The target is an anti-sigma factor antagonist from Streptomycetaceae.

Target sequence: MPEYALTIEVRTRPVGVTVVALAGELDHHTAPRLHRAVERTAEDLPLVLDLTRLGFCDSVGVAELLFAFRRTRAAGTSLALAGTSPDLGRLLAMAGVDGLLPSHDTVDAAVGALHRGG

Starting minibinder: LSASDLPLEEQIKAVRNFLNAVHIFYKQGLVTKKEMFDFADFILEQVSPEVREELRPEVKEFN

Every structure and binding outcome described here comes from computational prediction, with none measured in the laboratory.

## L1V

What does L1V do at the binder's N-terminus?

It leaves predicted binding about the same. Leucine and valine both only graze the target's Ala93, so the starting design remains the current lead.

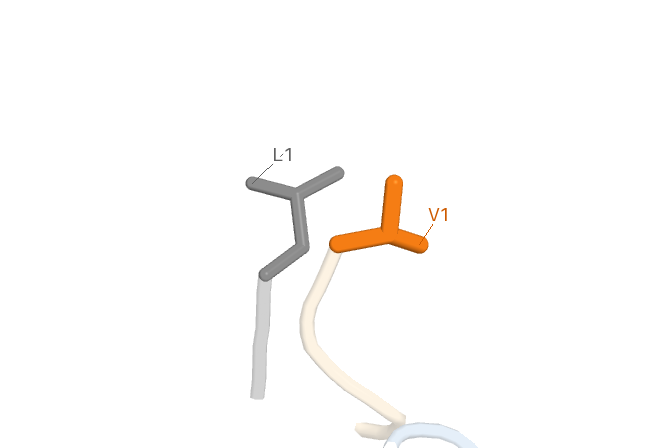
L1V, with no target residue near enough to draw; close-ups show the old side chain in gray, the new one in orange and target residues in blue. Throughout, dashed lines are the polar contacts of just the one model drawn; some don't hold up in repeat predictions, and the text doesn't count them.

## A14Y

How does A14Y, in the binder's first helix, fare?

The calculation has no real preference. Tyrosine rests against the target's Met94, as alanine does. Elsewhere, the binder's Phe25 gains target Phe67, but packing against target Ala63 and a backbone hydrogen bond to target Ala93 are lost. The edit is not kept.

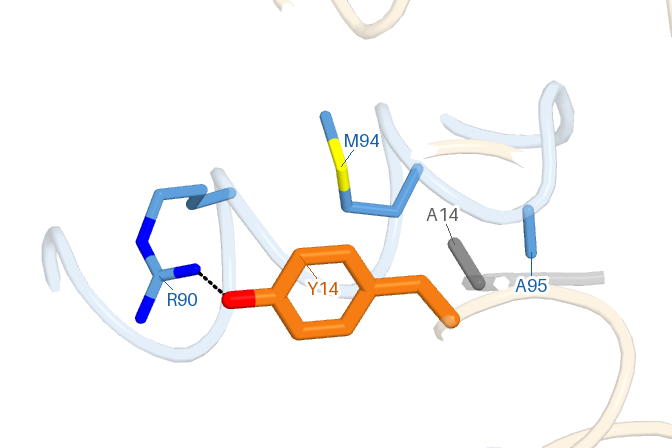
A14Y beside target Arg90, Met94 and Ala95.

## A21Q

What happens with A21Q, farther along that helix?

This variant is a far poorer predicted binder and is dropped. The binder's Ala21 sits against target Val60, whereas the glutamine variant cannot be placed reliably. The longer side chain probably lacks room.

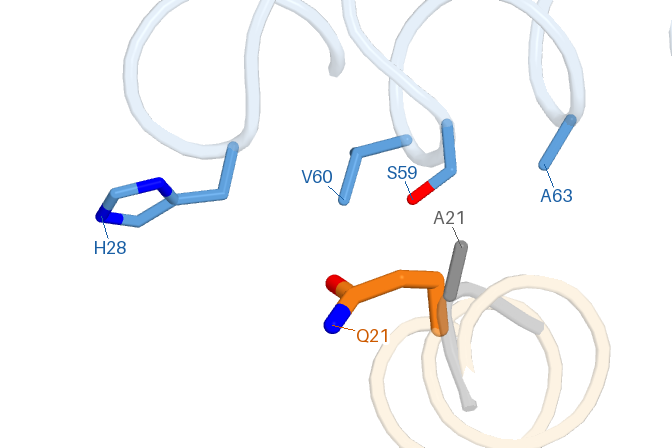
A21Q with target His28, Ser59, Val60 and Ala63.

## D38E

Does D38E, in the second helix, change anything?

Expected affinity hardly moves. Glutamate keeps the negative charge and adds reach, yet it only brushes target Arg70, just as aspartate does. The current lead keeps Asp38.

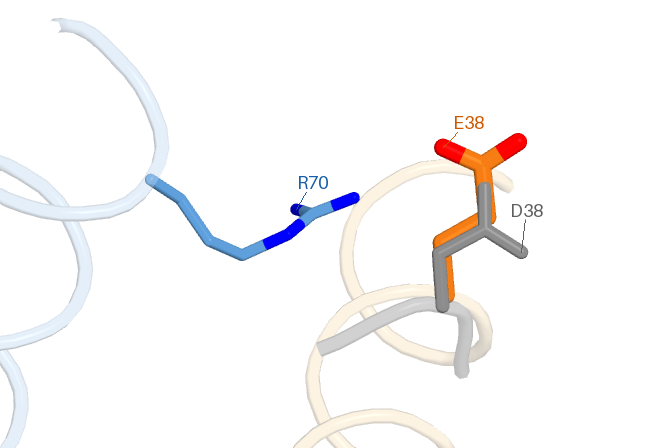
D38E near target Arg70.

## A21S

What is the effect of A21S in the first helix?

The variant is predicted to bind about as tightly as the current lead and is not adopted. Serine still meets target Val60 and adds hydrogen bonds to its backbone and to target Ser59, while packing against target Ala63 is lost elsewhere. A small side chain seems to fit, though the new bonds may only repay the cost of taking a hydroxyl out of water.

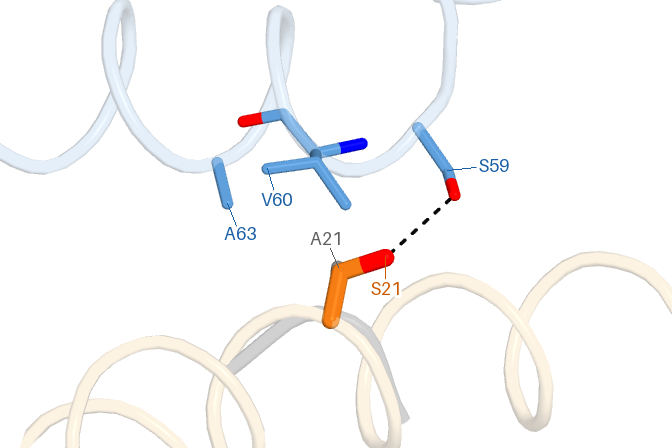
A21S with target Ser59, Val60 and Ala63.

## A21L

And how does A21L do at the same position?

It is expected to reduce affinity sharply, so the binder keeps Ala21. Alanine's contact with target Val60 gives way to a complex with no dependable arrangement. Since nonpolar leucine and polar glutamine both do badly while serine is tolerated, size is the likely constraint.

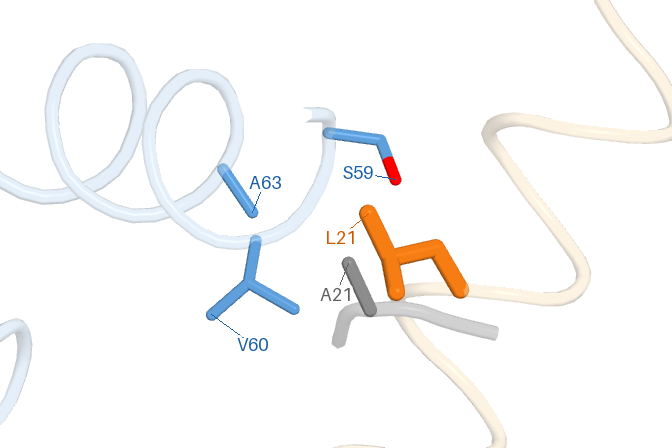
L21 from the A21L edit among target Ser59, Val60 and Ala63.

## Q46K

What comes of Q46K, which puts a positive charge on the second helix?

Predicted stability is essentially unchanged. Glutamine lies against target Val97 and Leu100, and lysine retains only Leu100, which suggests that this Val97 contact matters little. The edit is set aside.

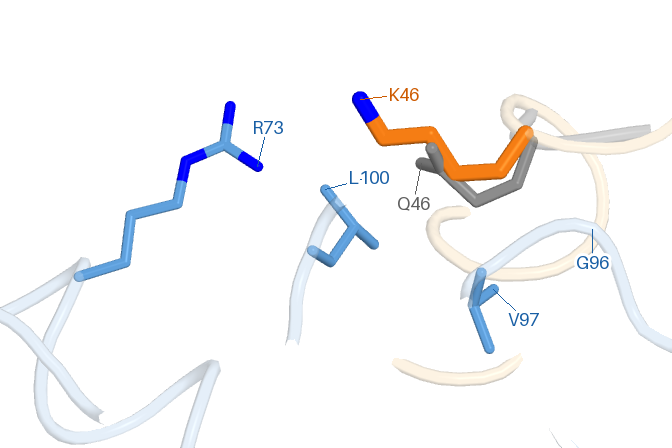
Q46K with target Arg73, Gly96, Val97 and Leu100.

## L1W

How does the N-terminal loop respond to L1W?

The edit is strongly disfavored by the calculation and is discarded. The binder's Leu1 scarcely reaches target Ala93, yet with tryptophan no trustworthy binding mode emerges. Bulk may be a factor, since valine is tolerated, but the contacts do not explain so large an effect.

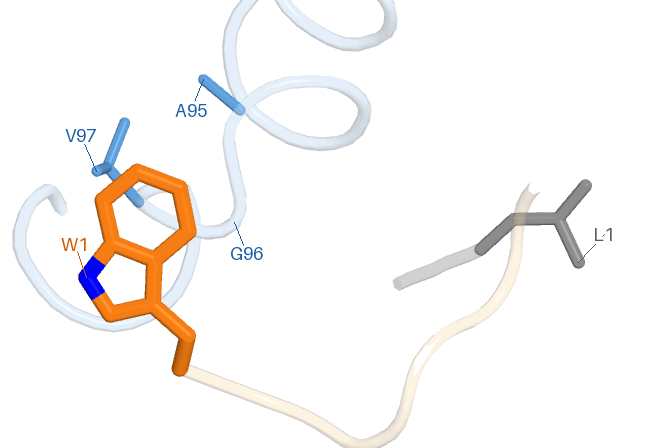
The L1W variant laid onto the earlier design's pose, near target Ala95, Gly96 and Val97.

## F42E

What follows when F42E swaps a ring for an acid in the second helix?

The variant is predicted to bind more tightly and becomes the current lead. Phenylalanine lies against target Phe69, Arg70 and Leu100, whereas glutamate forms salt bridges with target Arg70 and Arg73. Matching this positive patch apparently outweighs the lost nonpolar contacts, including those of the binder's Gln46 with target Val97 and Leu100.

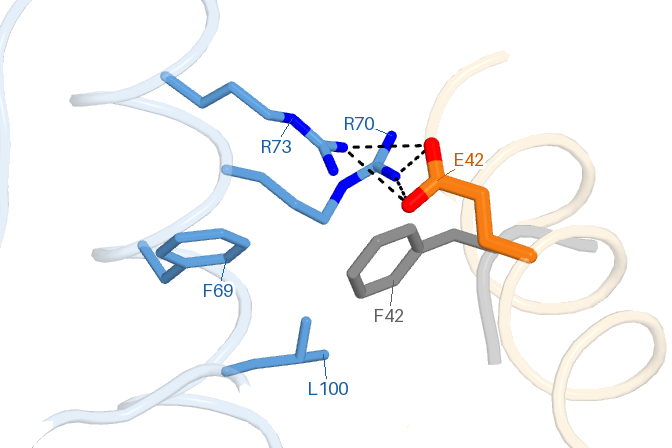
F42E with target Phe69, Arg70, Arg73 and Leu100.

## F18Y

With the binder's Glu42 in place, what does F18Y do in the first helix?

It is predicted to destabilize the complex and is not kept. In the current lead, Phe18 nestles among target Val62, Ala63, Leu66 and Ala95. A hydroxyl plausibly suits this nonpolar pocket poorly, although the variant's placement is too uncertain to confirm that.

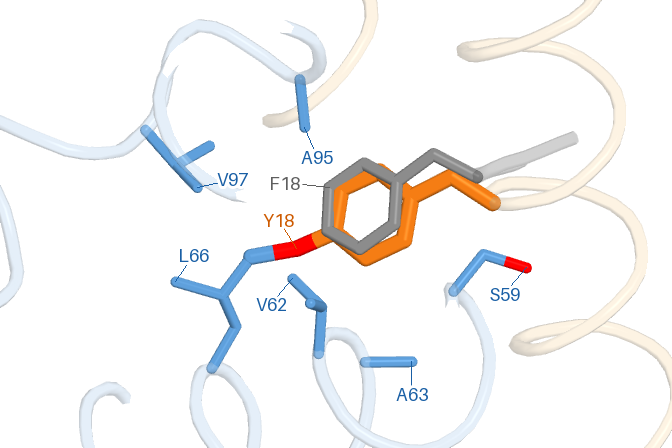
F18Y among target Ser59, Val62, Ala63, Leu66, Ala95 and Val97.

## F39Y

How does F39Y, in the second helix, turn out?

Weaker binding is predicted, and the current lead stands. Tyrosine keeps phenylalanine's contacts with target Leu66, Phe67 and Arg70, and it also meets target Ala63 and hydrogen-bonds to its backbone. These gains do not explain the decline, which may reflect crowding or the cost of burying a hydroxyl.

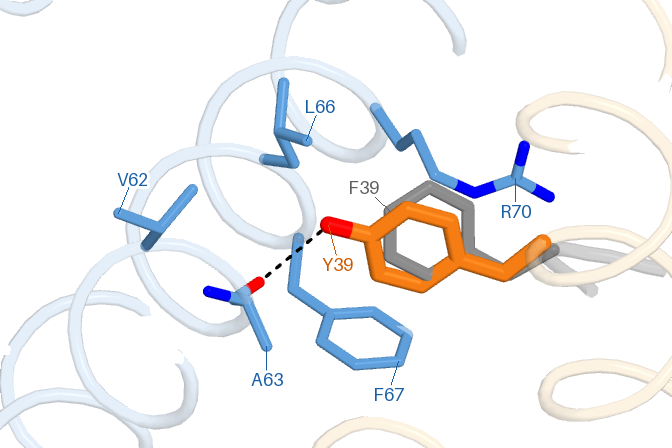
F39Y with target Val62, Ala63, Leu66, Phe67 and Arg70.

## L6M

Does L6M, in the N-terminal loop, make a difference?

The calculation treats it as neutral. Methionine is nonpolar and close to leucine in size, and both lean on target Met94. The edit is not carried forward.

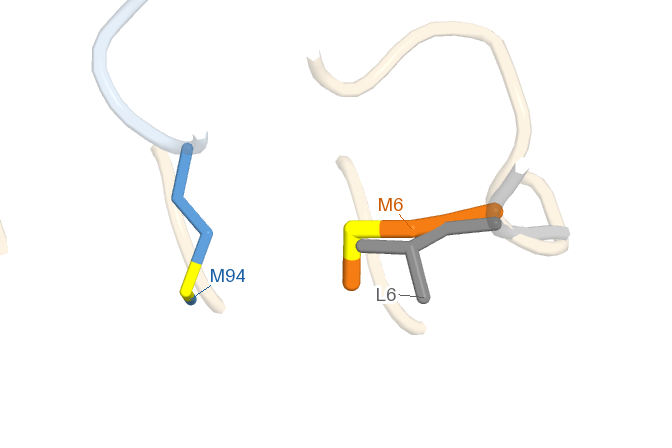
L6M next to target Met94.

## N17E

What does N17E bring to the first helix?

It is expected to leave affinity much as it is. Asparagine and glutamate both sit at the fringe of target Ser59, and the new charge forms no salt bridge. The binder keeps Asn17.

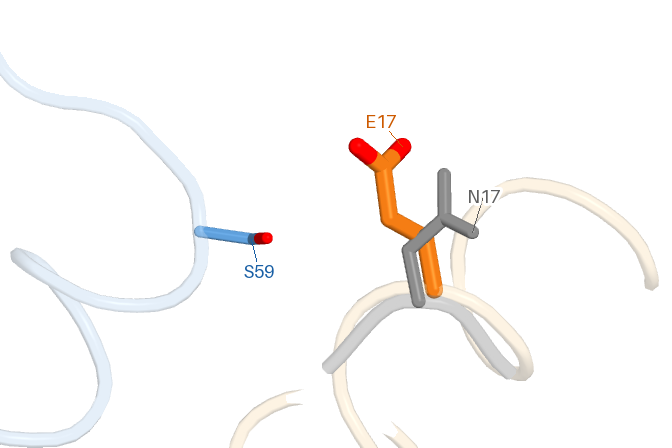
N17E near target Ser59.

## L30F

What about L30F, in the loop between the binder's first and second helices?

This variant is predicted to bind far more weakly and is dropped. The binder's Leu30 fits against target Pro32 and His35, with its backbone hydrogen-bonded to that histidine. Phenylalanine yields no reliable complex, perhaps because its broad, rigid ring cannot take leucine's place.

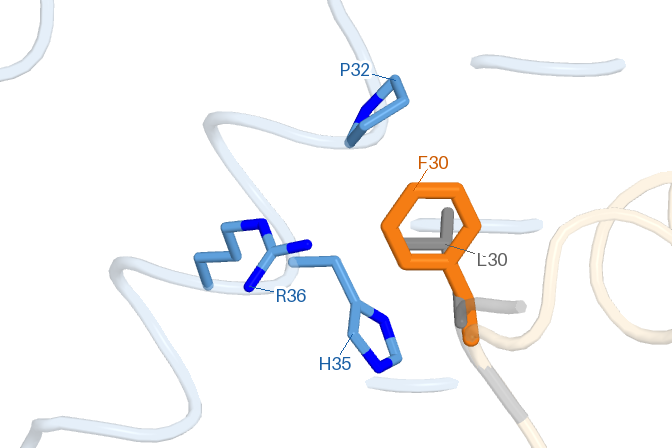
L30F with target Pro32, His35 and Arg36.

## N17Y

How does N17Y, in the first helix, compare with the current lead?

It makes a poorer predicted binder and is not adopted. Tyrosine presses against target Ser59, which asparagine only skims. The contacts give no clear reason for the loss, but touching more of the target is evidently not enough.

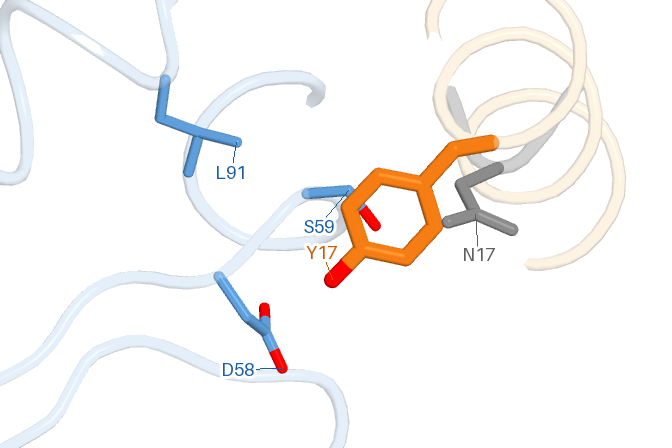
N17Y with target Asp58, Ser59 and Leu91.

## L6F

What results from L6F in the N-terminal loop?

The edit is expected to enhance affinity, and it joins F42E in the current lead. Leucine meets only target Met94, while phenylalanine spans target Arg90, Ala93 and Met94. The ring seems to cover surface that leucine and methionine miss. The binder's Ala14 and Val15 also gain target Ala95, although some packing elsewhere is lost.

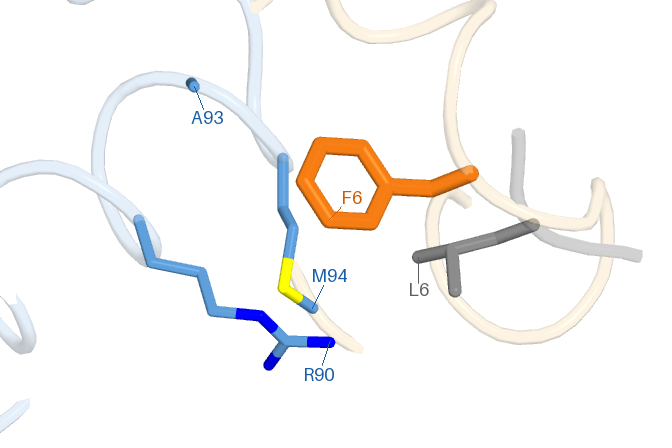
L6F beside target Arg90, Ala93 and Met94.

## F39L

What is the effect of F39L in the second helix?

It is strongly favored by the calculation, and this variant becomes the current lead. Leucine touches target Leu66, Phe67 and Arg70, just as phenylalanine does, so its partners alone do not explain the gain.

Elsewhere, the binder's Leu1, Ala21 and Phe25 pick up target Arg90, Ser59 and His35, respectively, while its Phe6 loses Arg90 and its Ala14 loses Ala95. A smaller side chain may let the whole binder settle better, which would also fit the poorer result with tyrosine.

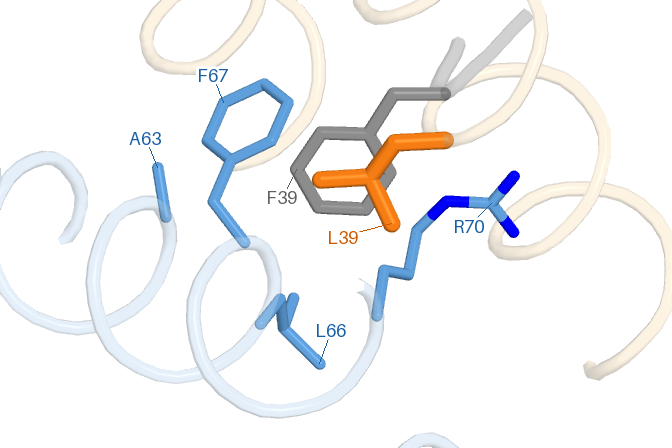
F39L with target Ala63, Leu66, Phe67 and Arg70.

## F25H

How does the first helix take F25H?

Predicted binding is about level, and the binder keeps Phe25. Histidine preserves the contacts with target Val60, Ala63, Glu64 and Phe67, loses target His35 and adds a hydrogen bond to Glu64. Either ring appears to serve, with gains and losses roughly cancelling.

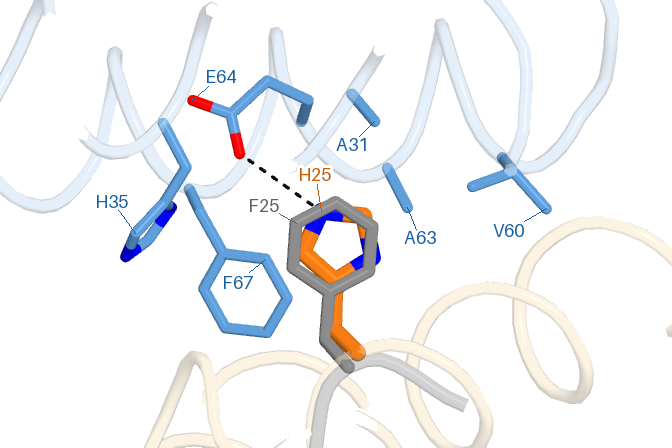
F25H among target Ala31, His35, Val60, Ala63, Glu64 and Phe67.

## L30K

What does L30K do in the loop between the helices?

It is expected to reduce affinity and is not kept. Lysine still reaches target Pro32 but loses both the packing and the backbone hydrogen bond that leucine makes with target His35. The binder's Phe25 also parts from His35. Together with L30F, this suggests that leucine's particular shape holds the loop in place.

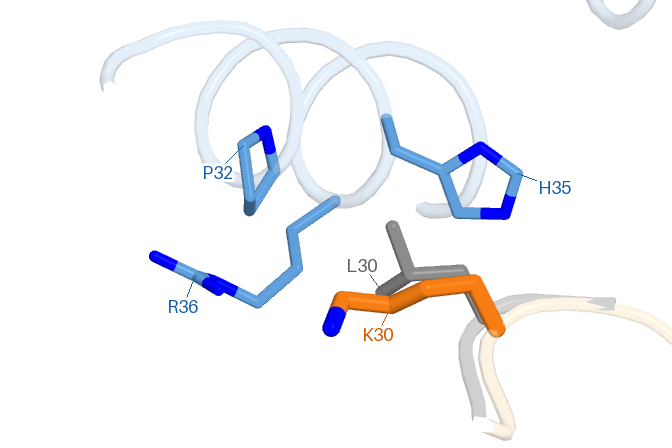
L30K with target Pro32, His35 and Arg36.

## The overall picture

Which design comes out on top?

The variant combining F42E, L6F and F39L does. It is a far better predicted binder than the starting design, and its interface is modelled with confidence.

Final sequence: LSASDFPLEEQIKAVRNFLNAVHIFYKQGLVTKKEMFDLADEILEQVSPEVREELRPEVKEFN

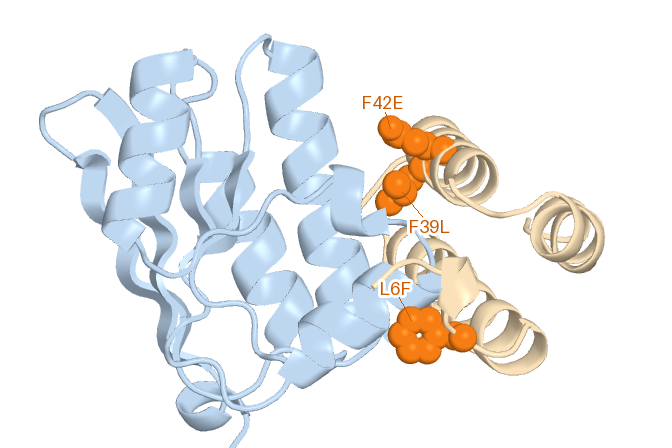
The whole final complex, with the target in pale blue, the binder in pale orange and the side chains changed by L6F, F39L and F42E as orange spheres.

What does this target want from a binder?

The predictions favor a closely fitted nonpolar interface with an acidic patch beside it. On the binder's first helix, they favor Phe18 in the pocket around target Val62 and Ala95, a small residue such as alanine or serine at position 21 against target Val60, and a phenylalanine or histidine ring at position 25 by target Glu64 and Phe67.

On the second helix, they prefer leucine to an aromatic ring at position 39, against target Leu66, Phe67 and Arg70, and glutamate at position 42, opposite target Arg70 and Arg73. In the binder's loops, they favor Phe6 over target Ala93 and Met94, and Leu30 against target Pro32 and His35.

The edits tried at binder positions 14, 38 and 46 make little predicted difference. The choices to avoid, by the same calculations, are glutamine or leucine at position 21, tryptophan at position 1, phenylalanine or lysine at position 30, and tyrosine at position 17, 18 or 39.